User: The target is a bacterial MaoC/PaaZ C-terminal domain-containing protein.

Target sequence: MAELTVGPISRETLQEFASASGDPNPIHVDPAAARAAGMDDVIVHGMFSMAQLGRLLTKSFSQEAIRSFRVSFVAPVPVGAALTCRGRVVDDTKVVLTAALPDGTTVARGEALIDTQEGTRRNRVREG

Starting nanobody, numbered sequentially rather than by an antibody scheme: QVQLQESGGGLVQAGGSLRLSCAASGTISVRNIMGWYRQAPGKERELVASITSGGSTKYADSVKGRFTISRDNAKNTVYLQMNSLKPEDTAVYYCAVLIWRVRPVLIMTMYWGQGTQVTVSS

The predicted pose of the binder on its target:
Amino acid sequence: MAELTVGPISRETLQEFASASGDPNPIHVDPAAARAAGMDDVIVHGMFSMAQLGRLLTKSFSQEAIRSFRVSFVAPVPVGAALTCRGRVVDDTKVVLTAALPDGTTVARGEALIDTQEGTRRNRVREG
Amino acid sequence: QVQLQESGGGLVQAGGSLRLSCAASGTISVRNIMGWYRQAPGKERELVASITSGGSTKYADSVKGRFTISRDNAKNTVYLQMNSLKPEDTAVYYCAVLIWRVRPVLIMTMYWGQGTQVTVSS
Repeated sequence: MAELTVGPISRETLQEFASASGDPNPIHVDPAAARAAGMDDVIVHGMFSMAQLGRLLTKSFSQEAIRSFRVSFVAPVPVGAALTCRGRVVDDTKVVLTAALPDGTTVARGEALIDTQEGTRRNRVREG
Repeated sequence: QVQLQESGGGLVQAGGSLRLSCAASGTISVRNIMGWYRQAPGKERELVASITSGGSTKYADSVKGRFTISRDNAKNTVYLQMNSLKPEDTAVYYCAVLIWRVRPVLIMTMYWGQGTQVTVSS
């Protein structure tokens, strides 16, 4: 799967995400409405990181094929950090994803369940 | 662990109305966000509307004033009332739910339904 680099992630970046409309992210949850519903800043930051892993996932798989997408946030992301997002197909129905800091520290791990019988794009782009 | 079943799609003439329903089954946290996305042929999936368990809503600009999202928390069911339908609203409509837990670590999970076809003829 392709690699995706995001950042540096500033407070301004997170504020823009929280107030943005028309975000093309396949997991498009309004962070401002989430804050109004009582979600704290940790959850809003988690939503941003999950969105970046989701962008990587949809580069390789059609959204129709994605049944579930789960992300565990295993270390804090410093303000101003860049993230490198990577993915690996582990079997016919499962993709694992990671987001890491430049020093290699994993900050998030993702898992997607894919229905390969419903028009799935492969990790490699098909020439015809 | 969550399954989503959409219903209410179909064929309707421009200017008409449809009501979509999506029932979620399985283990769902009390706090969650449900929503509707759509994907037309040759286009990327886009958010149509979302609603939190507390009732806060968001709409895509293209549907504001015409579509209304609502939910029944007791049934874990989300609804999309679509009025003044246009041919441009033709798409497969997908239900989705986002759940999370904070302890011991933050885990966020998004589930997607199979989709229901909405076709608006001119």

Reply: All structures here are computed models, and the binding outcomes are predictions drawn from them, not measurements.

User: Do the binder swaps p.Lys58Asn and p.Val105Ile bring stronger binding than the starting design?

Reply: Yes, stronger binding is predicted. In CDR2, Asn58 replaces lysine's salt bridge to target Asp30 with a hydrogen bond, and binder Ser50 and Leu47 also engage that aspartate. In CDR3, Ile105 only grazes the target around Phe73, much as valine does. The gain may come from the closer fit around Asp30, though neither swap is isolated. This variant becomes the incumbent.

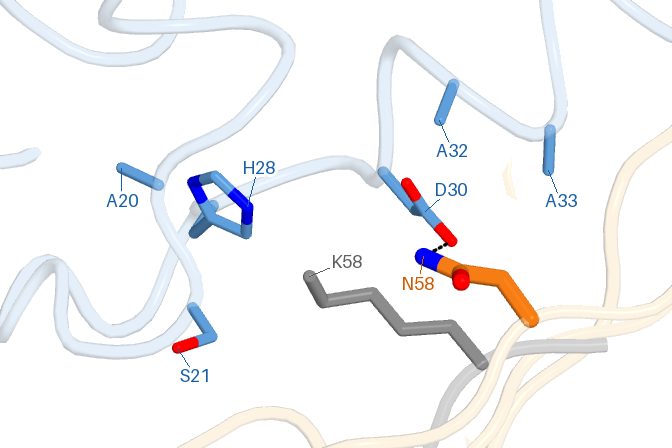
Close-up of p.Lys58Asn near target His28 and Asp30, with the old side chain gray, the new one orange and target residues blue. Each close-up shows one of several predicted models, with close polar atoms joined by dashes; the text goes by what most predictions agree on, which may be fewer bonds.

User: With p.Ile33Lys and p.Thr109Val, would the incumbent lose grip?

Reply: Yes, its predicted grip would loosen sharply, and no reliable complex emerges. In the incumbent, CDR1's Ile33 rests against target Ala34 and Met39, and CDR3's Thr109 against target Arg70. Lysine may bring a charge into a nonpolar patch, while valine removes a hydroxyl. Either could be responsible.

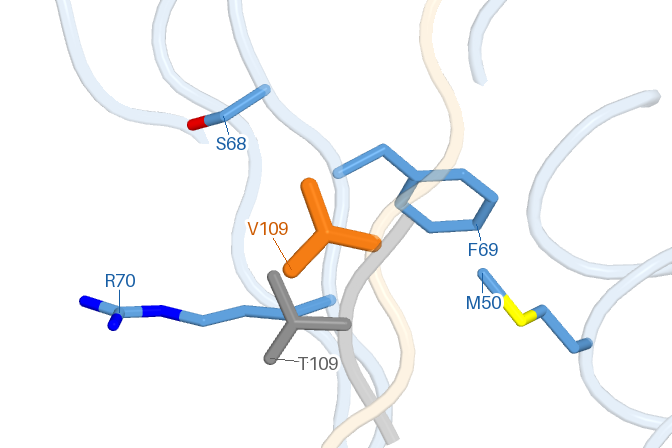
Close-up of p.Thr109Val with target Ser68, Phe69 and Arg70.

User: What's the binding outcome of p.Ser56Ile?

Reply: No meaningful shift is predicted. Ser56 in CDR2 skims target Ala36, whereas isoleucine settles against target Ala33. Other contacts fade, including binder Tyr37's packing against target His28, perhaps offsetting the new one. The incumbent stays.

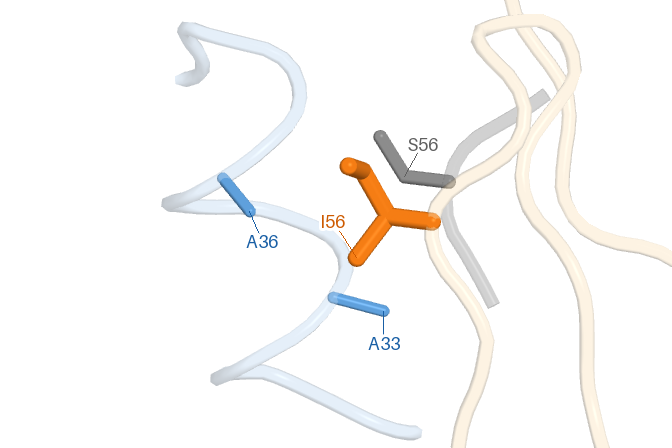
Close-up of p.Ser56Ile with target Ala33 and Ala36.

User: Do p.Ser50Gln and p.Leu98Val weaken or strengthen the grip?

Reply: They weaken it in the prediction. Gln50 in CDR2 gives up serine's hydrogen bond to target Asp30. In CDR3, Leu98 reaches target Met47 and Met50, but the shorter valine finds no lasting partner. Framework Tyr37 also loses its hydrogen bond to the backbone of target His28. Both polar and nonpolar contacts suffer, so the cause is unresolved.

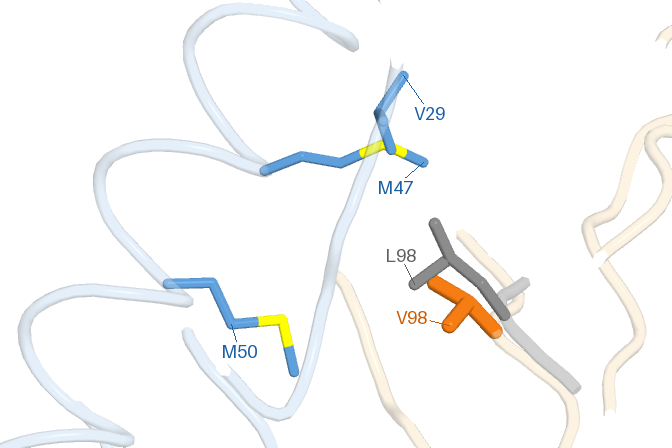
Close-up of p.Leu98Val with target Val29, Met47 and Met50.

User: Does p.Ser56Lys bind more strongly than the incumbent?

Reply: No, predicted binding matches it. Lysine lies more fully against target Ala36 than serine does, but forms no salt bridge. With isoleucine also neutral, position 56 looks like a tolerant edge of the interface. Serine stays.

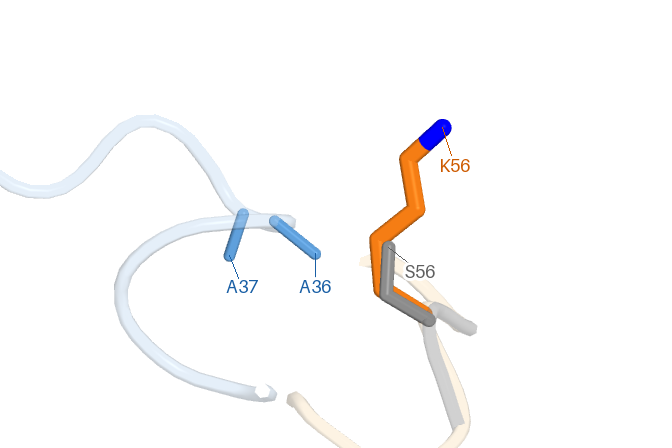
Close-up of p.Ser56Lys with target Ala36 and Ala37.

User: Would a variant with p.Leu106His and p.Met108Ser lose its hold?

Reply: Yes, its modelled hold is far weaker, with no dependable placement on the target. In the incumbent, these CDR3 residues make backbone hydrogen bonds to a target strand, Leu106 with Phe73 and Met108 with Val71. Both side chains touch target Phe73, and Met108 also nestles against target Gly46, Met47 and Met50. Polar replacements probably leave this hydrophobic surface poorly covered, though their effects cannot be separated.

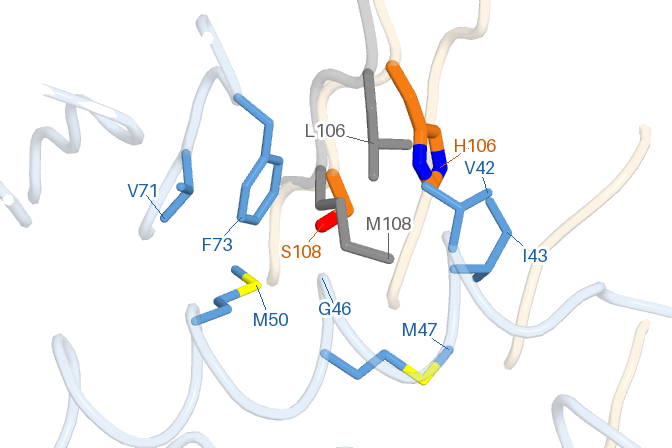
The p.Leu106His and p.Met108Ser variant laid onto the incumbent's pose, with target Gly46, Met47, Met50, Val71 and Phe73.

User: How does binding come out with p.Asn58Ser?

Reply: About the same, by prediction. Serine loses asparagine's hydrogen bond to target Asp30 and only brushes it, while binder Trp112 gains contact with target Ser68. That hydrogen bond therefore seems dispensable and is unlikely to explain the earlier gain alone. The incumbent keeps Asn58.

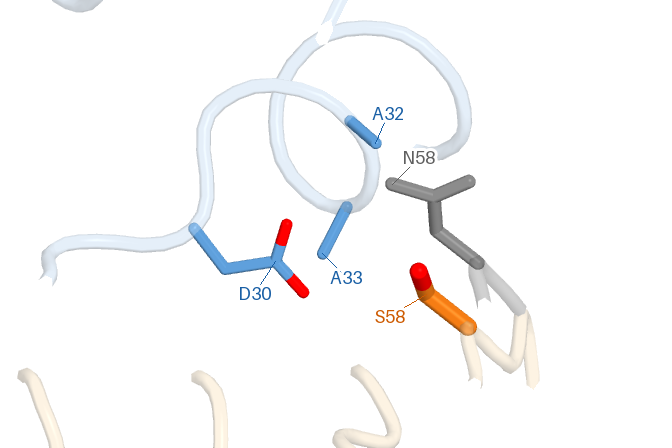
Close-up of p.Asn58Ser with target Asp30, Ala32 and Ala33.

User: Is the grip weakened or strengthened by p.Thr52Tyr with p.Ile107Val?

Reply: It is predicted to strengthen. In CDR2, Thr52 touches target Ala33 and Ala37, while tyrosine spans Ala37 and Met39. In CDR3, Val107 keeps isoleucine's contacts with target Arg70 and Ser72. Binder Leu106 picks up target Val42, although binder Ser50 loses its hydrogen bond to target Asp30. A broad ring covering small nonpolar residues is a plausible explanation, but valine may contribute. Both swaps enter the incumbent.

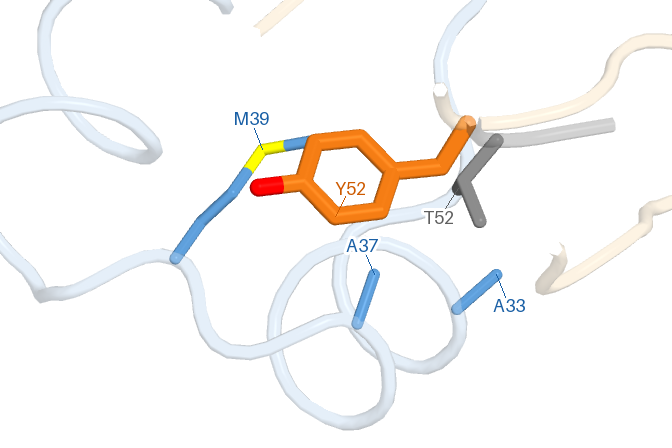
Close-up of p.Thr52Tyr with target Ala33, Ala37 and Met39.

User: Do p.Arg31Tyr and p.Ile33Lys give stronger binding than this incumbent?

Reply: No, predicted binding weakens greatly, and the model cannot place the binder with confidence. In the incumbent's CDR1, Arg31 just grazes target Gly38, while Ile33 lies against target Met39. Lys33 has now accompanied this result with different partner swaps, which suggests that charge is unwelcome there without proving it.

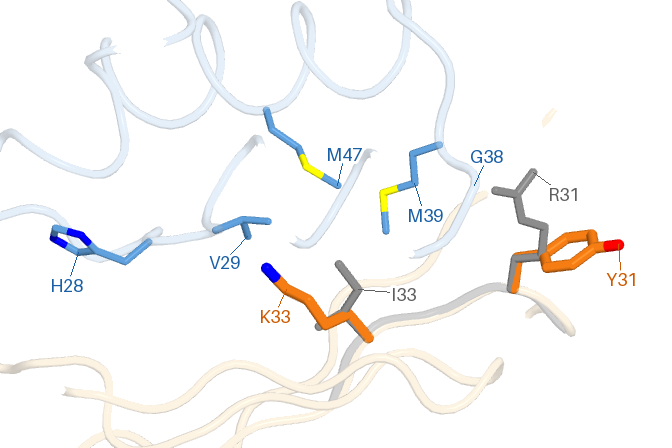
The p.Arg31Tyr and p.Ile33Lys variant laid onto the incumbent's pose, with target Val29, Gly38 and Met39.

User: If p.Tyr52Ile and p.Met110Glu were made, would the grip slip?

Reply: Yes, the predicted grip would slip a long way, leaving no trustworthy pose. Isoleucine removes the ring that covers target Ala37 and Met39. Met110 in CDR3 bonds through its backbone to target Phe69. Glutamate could keep that bond in principle, but its charge would sit near target Ile27 and Met50, a possible burial cost. Either swap may matter.

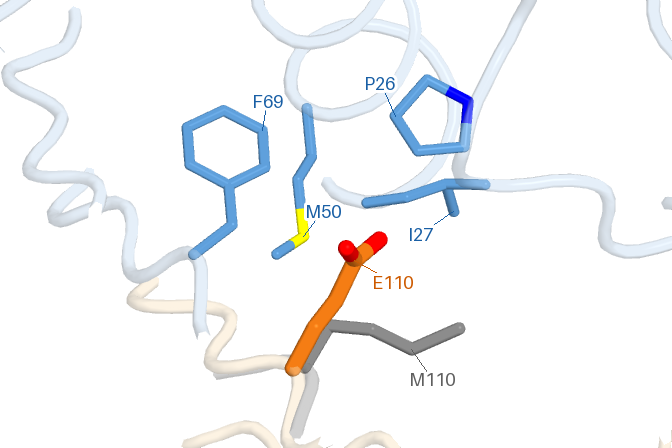
The p.Met110Glu swap, with the variant laid onto the incumbent's pose, near target Ile27, Met50 and Phe69.

User: What happens to binding with p.Tyr52Leu and p.Leu98Val?

Reply: A reduction is predicted. Leu52 keeps target Met39 but loses Ala37, and Val98 leaves target Met47 and Met50 for Ile27. Binder Gly113 also loses its backbone hydrogen bond to target Arg67. Both smaller side chains stay hydrophobic, so reach and shape seem to matter as well as nonpolar character.

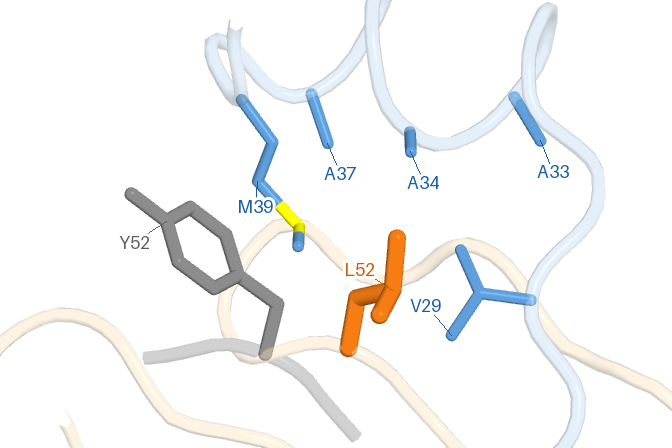
Close-up of p.Tyr52Leu with target Ala33, Ala37 and Met39.

User: Do p.Tyr52Lys and p.Leu106Ile loosen or tighten the hold?

Reply: They loosen it greatly in the model. Lys52 finds no stable contact in place of tyrosine's with target Ala37 and Met39, and binder Ile33 comes away from Met39 too. Ile106 retains the backbone bond and packing with target Phe73 but loses Val42. The uncovered Met39 patch is a likely contributor, and isoleucine's different branching may add to the loss.

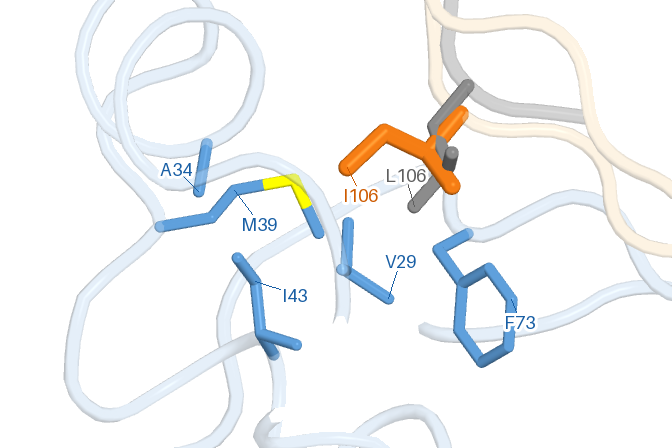
Close-up of p.Leu106Ile, with the old binder laid onto the new pose, near target Met39, Ile43 and Phe73.

User: Does p.Trp100Ile produce stronger binding than the incumbent?

Reply: Yes, the predicted binding is stronger, and this swap acts alone. Ile100 in CDR3 contacts target Met39 and Ile43, just as tryptophan does. Binder Val102 and Leu106 now reach Ile43 as well, and binder Tyr37 regains its packing against target His28. Binder Leu98 lets go of target Met47, and Leu106 of target Val42. The smaller side chain probably lets the loop close more snugly around Ile43. This is the new incumbent.

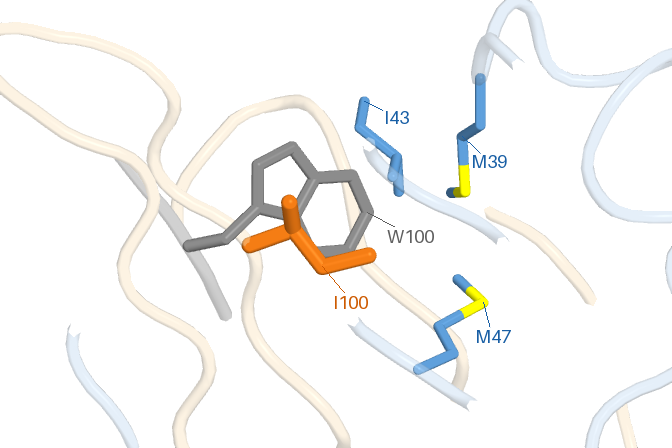
Close-up of p.Trp100Ile with target Met39, Ile43 and Met47.

User: Would p.Tyr52Arg with p.Ser56Arg cost the binder its grip?

Reply: Yes, much of the predicted grip would go, and the pose shifts. In the incumbent, Tyr52 now hydrogen-bonds to the backbone of target Asp30 and covers Ala33, Ala34 and Ala37, while Ser56 touches Ala33. Both arginines end up near target Pro24 instead, and binder Ile100 loses target Met39 and Ile43. Since position 56 tolerates lysine, Arg52 is the likelier cause, perhaps because it suits the alanine-rich helix poorly.

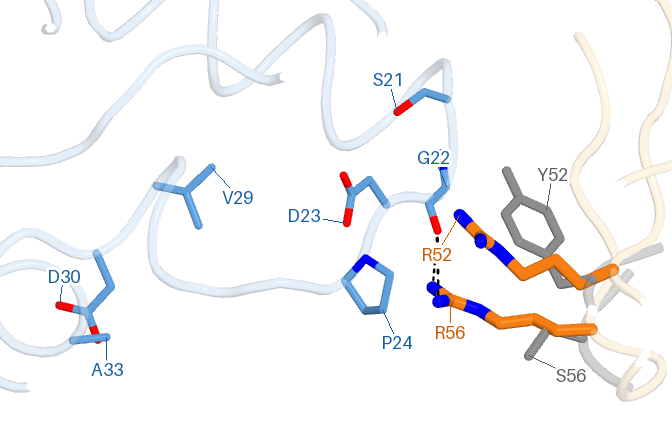
Close-up of p.Tyr52Arg and p.Ser56Arg with target Asp23, Pro24, Asp30 and Ala33.

User: What's the outcome for binding of p.Thr109Ile?

Reply: A predicted reduction. Isoleucine lies against target Arg70 just as threonine does, and farther along the loop binder Val102 loses target Ile43. The contacts do not clearly explain the drop. A small polar side chain may simply suit the position beside this arginine better.

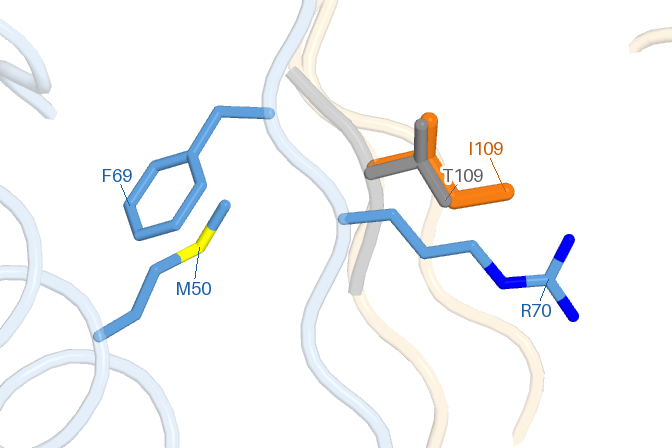
Close-up of p.Thr109Ile with target Met50, Phe69 and Arg70.

User: Would p.Ile33Thr and p.Leu98Ile make the grip weaker or stronger?

Reply: Far weaker, according to the prediction. Ile33 sits against target Val29 in the incumbent, but threonine only skims target Ala33. Ile98 loses leucine's contact with target Met50. Binder Ile100 also leaves target Ile43, and binder Trp112 loses its backbone bond to target Arg67. Branching close to the backbone, shared by valine and isoleucine, may fit position 98 badly, although it always comes with another swap.

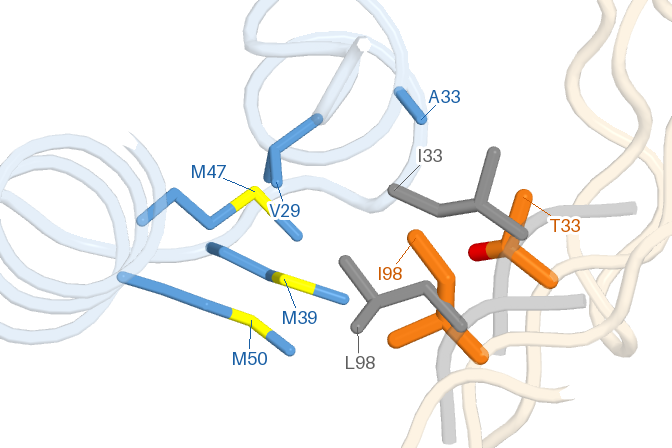
Close-up of p.Ile33Thr and p.Leu98Ile with target Val29, Ala33 and Met50.

User: Do p.Arg31Ala and p.Tyr52Gly bring about stronger binding?

Reply: No, modelled binding weakens. Arg31 lies along target Met39 in the incumbent, and alanine hardly reaches it. Gly52 gives up both the hydrogen bond to target Asp30 and the cover over the helix alanines. Binder Asn58 gains contact with Asp30, but that apparently cannot make up for trimming both side chains.

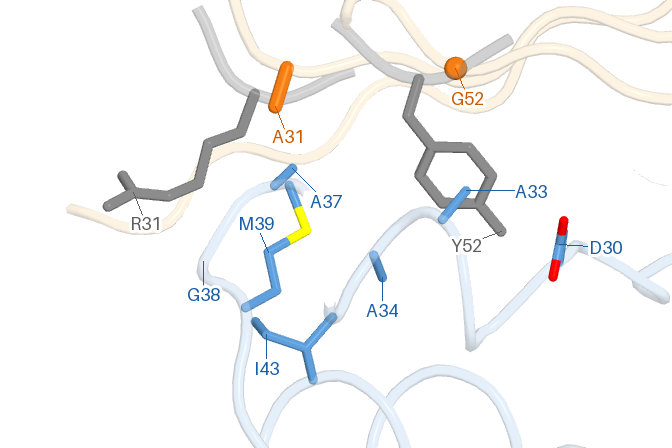
Close-up of p.Arg31Ala and p.Tyr52Gly with target Asp30, Ala33, Ala34, Ala37 and Met39.

User: With p.Leu106Phe and p.Thr109Arg, would the binder lose grip?

Reply: Yes, a large loss is predicted, with no convincing bound arrangement. Leu106 fits against target Ile43 and Phe73, where a rigid ring may be too bulky. Arg109 would put a positive charge beside target Arg70, which threonine touches. Crowding, repulsion or both could disturb CDR3's pairing with the target strand.

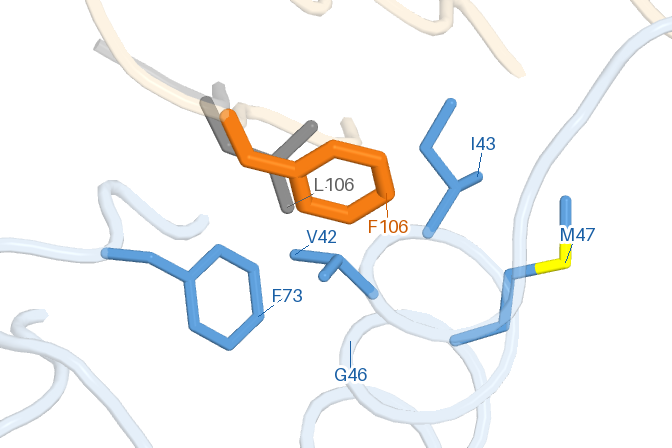
The p.Leu106Phe swap, with the variant laid onto the incumbent's pose, near target Val42, Ile43 and Phe73.

User: Which design is best overall?

Reply: The incumbent carrying p.Thr52Tyr, p.Lys58Asn, p.Trp100Ile, p.Val105Ile and p.Ile107Val. It is predicted to bind far better than the starting nanobody, and its interface is modelled with confidence.

Final sequence: QVQLQESGGGLVQAGGSLRLSCAASGTISVRNIMGWYRQAPGKERELVASIYSGGSTNYADSVKGRFTISRDNAKNTVYLQMNSLKPEDTAVYYCAVLIIRVRPILVMTMYWGQGTQVTVSS

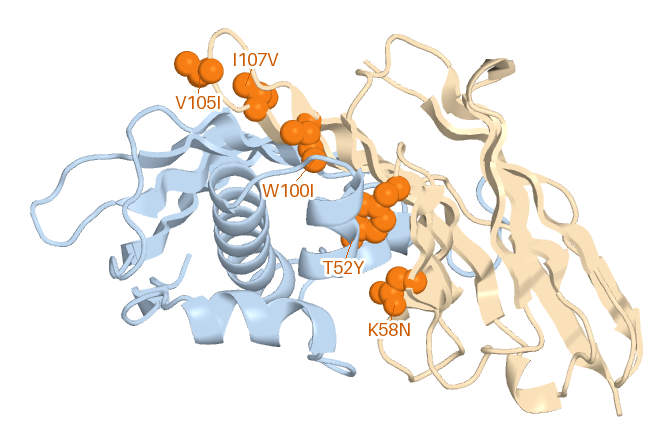
The whole final complex, with the target pale blue, the binder pale orange and side chains that differ from the start as orange spheres.

User: What does this target want from a binder?

Reply: The predictions favor a CDR3 that runs alongside the target's strand, with the backbones of binder Leu106, Met108, Met110 and framework Trp112 bonding to target Phe73, Val71, Phe69 and Arg67, respectively. They also favor well-fitted hydrophobic side chains over target Met39, Ile43, Met47 and Met50: leucine at binder positions 98 and 106, methionine at 108, and isoleucine rather than tryptophan at 100.

Around the target's alanine-rich helix, the favored binder residues are tyrosine at 52, offering a broad ring and a hydrogen bond, and isoleucine at 33, while Tyr37 holds target His28. Binder position 109 does best with threonine beside target Arg70. Position 56 is permissive, and 58 accepts asparagine or serine.

The predictions argue against charge at binder positions 33, 52 and 110, polar residues at 106 and 108, valine or isoleucine at 98, a ring or altered branching at 106, and larger side chains at 109. Most of these cautions rest on paired swaps, so they are less certain than the single-swap results at 100 and 109.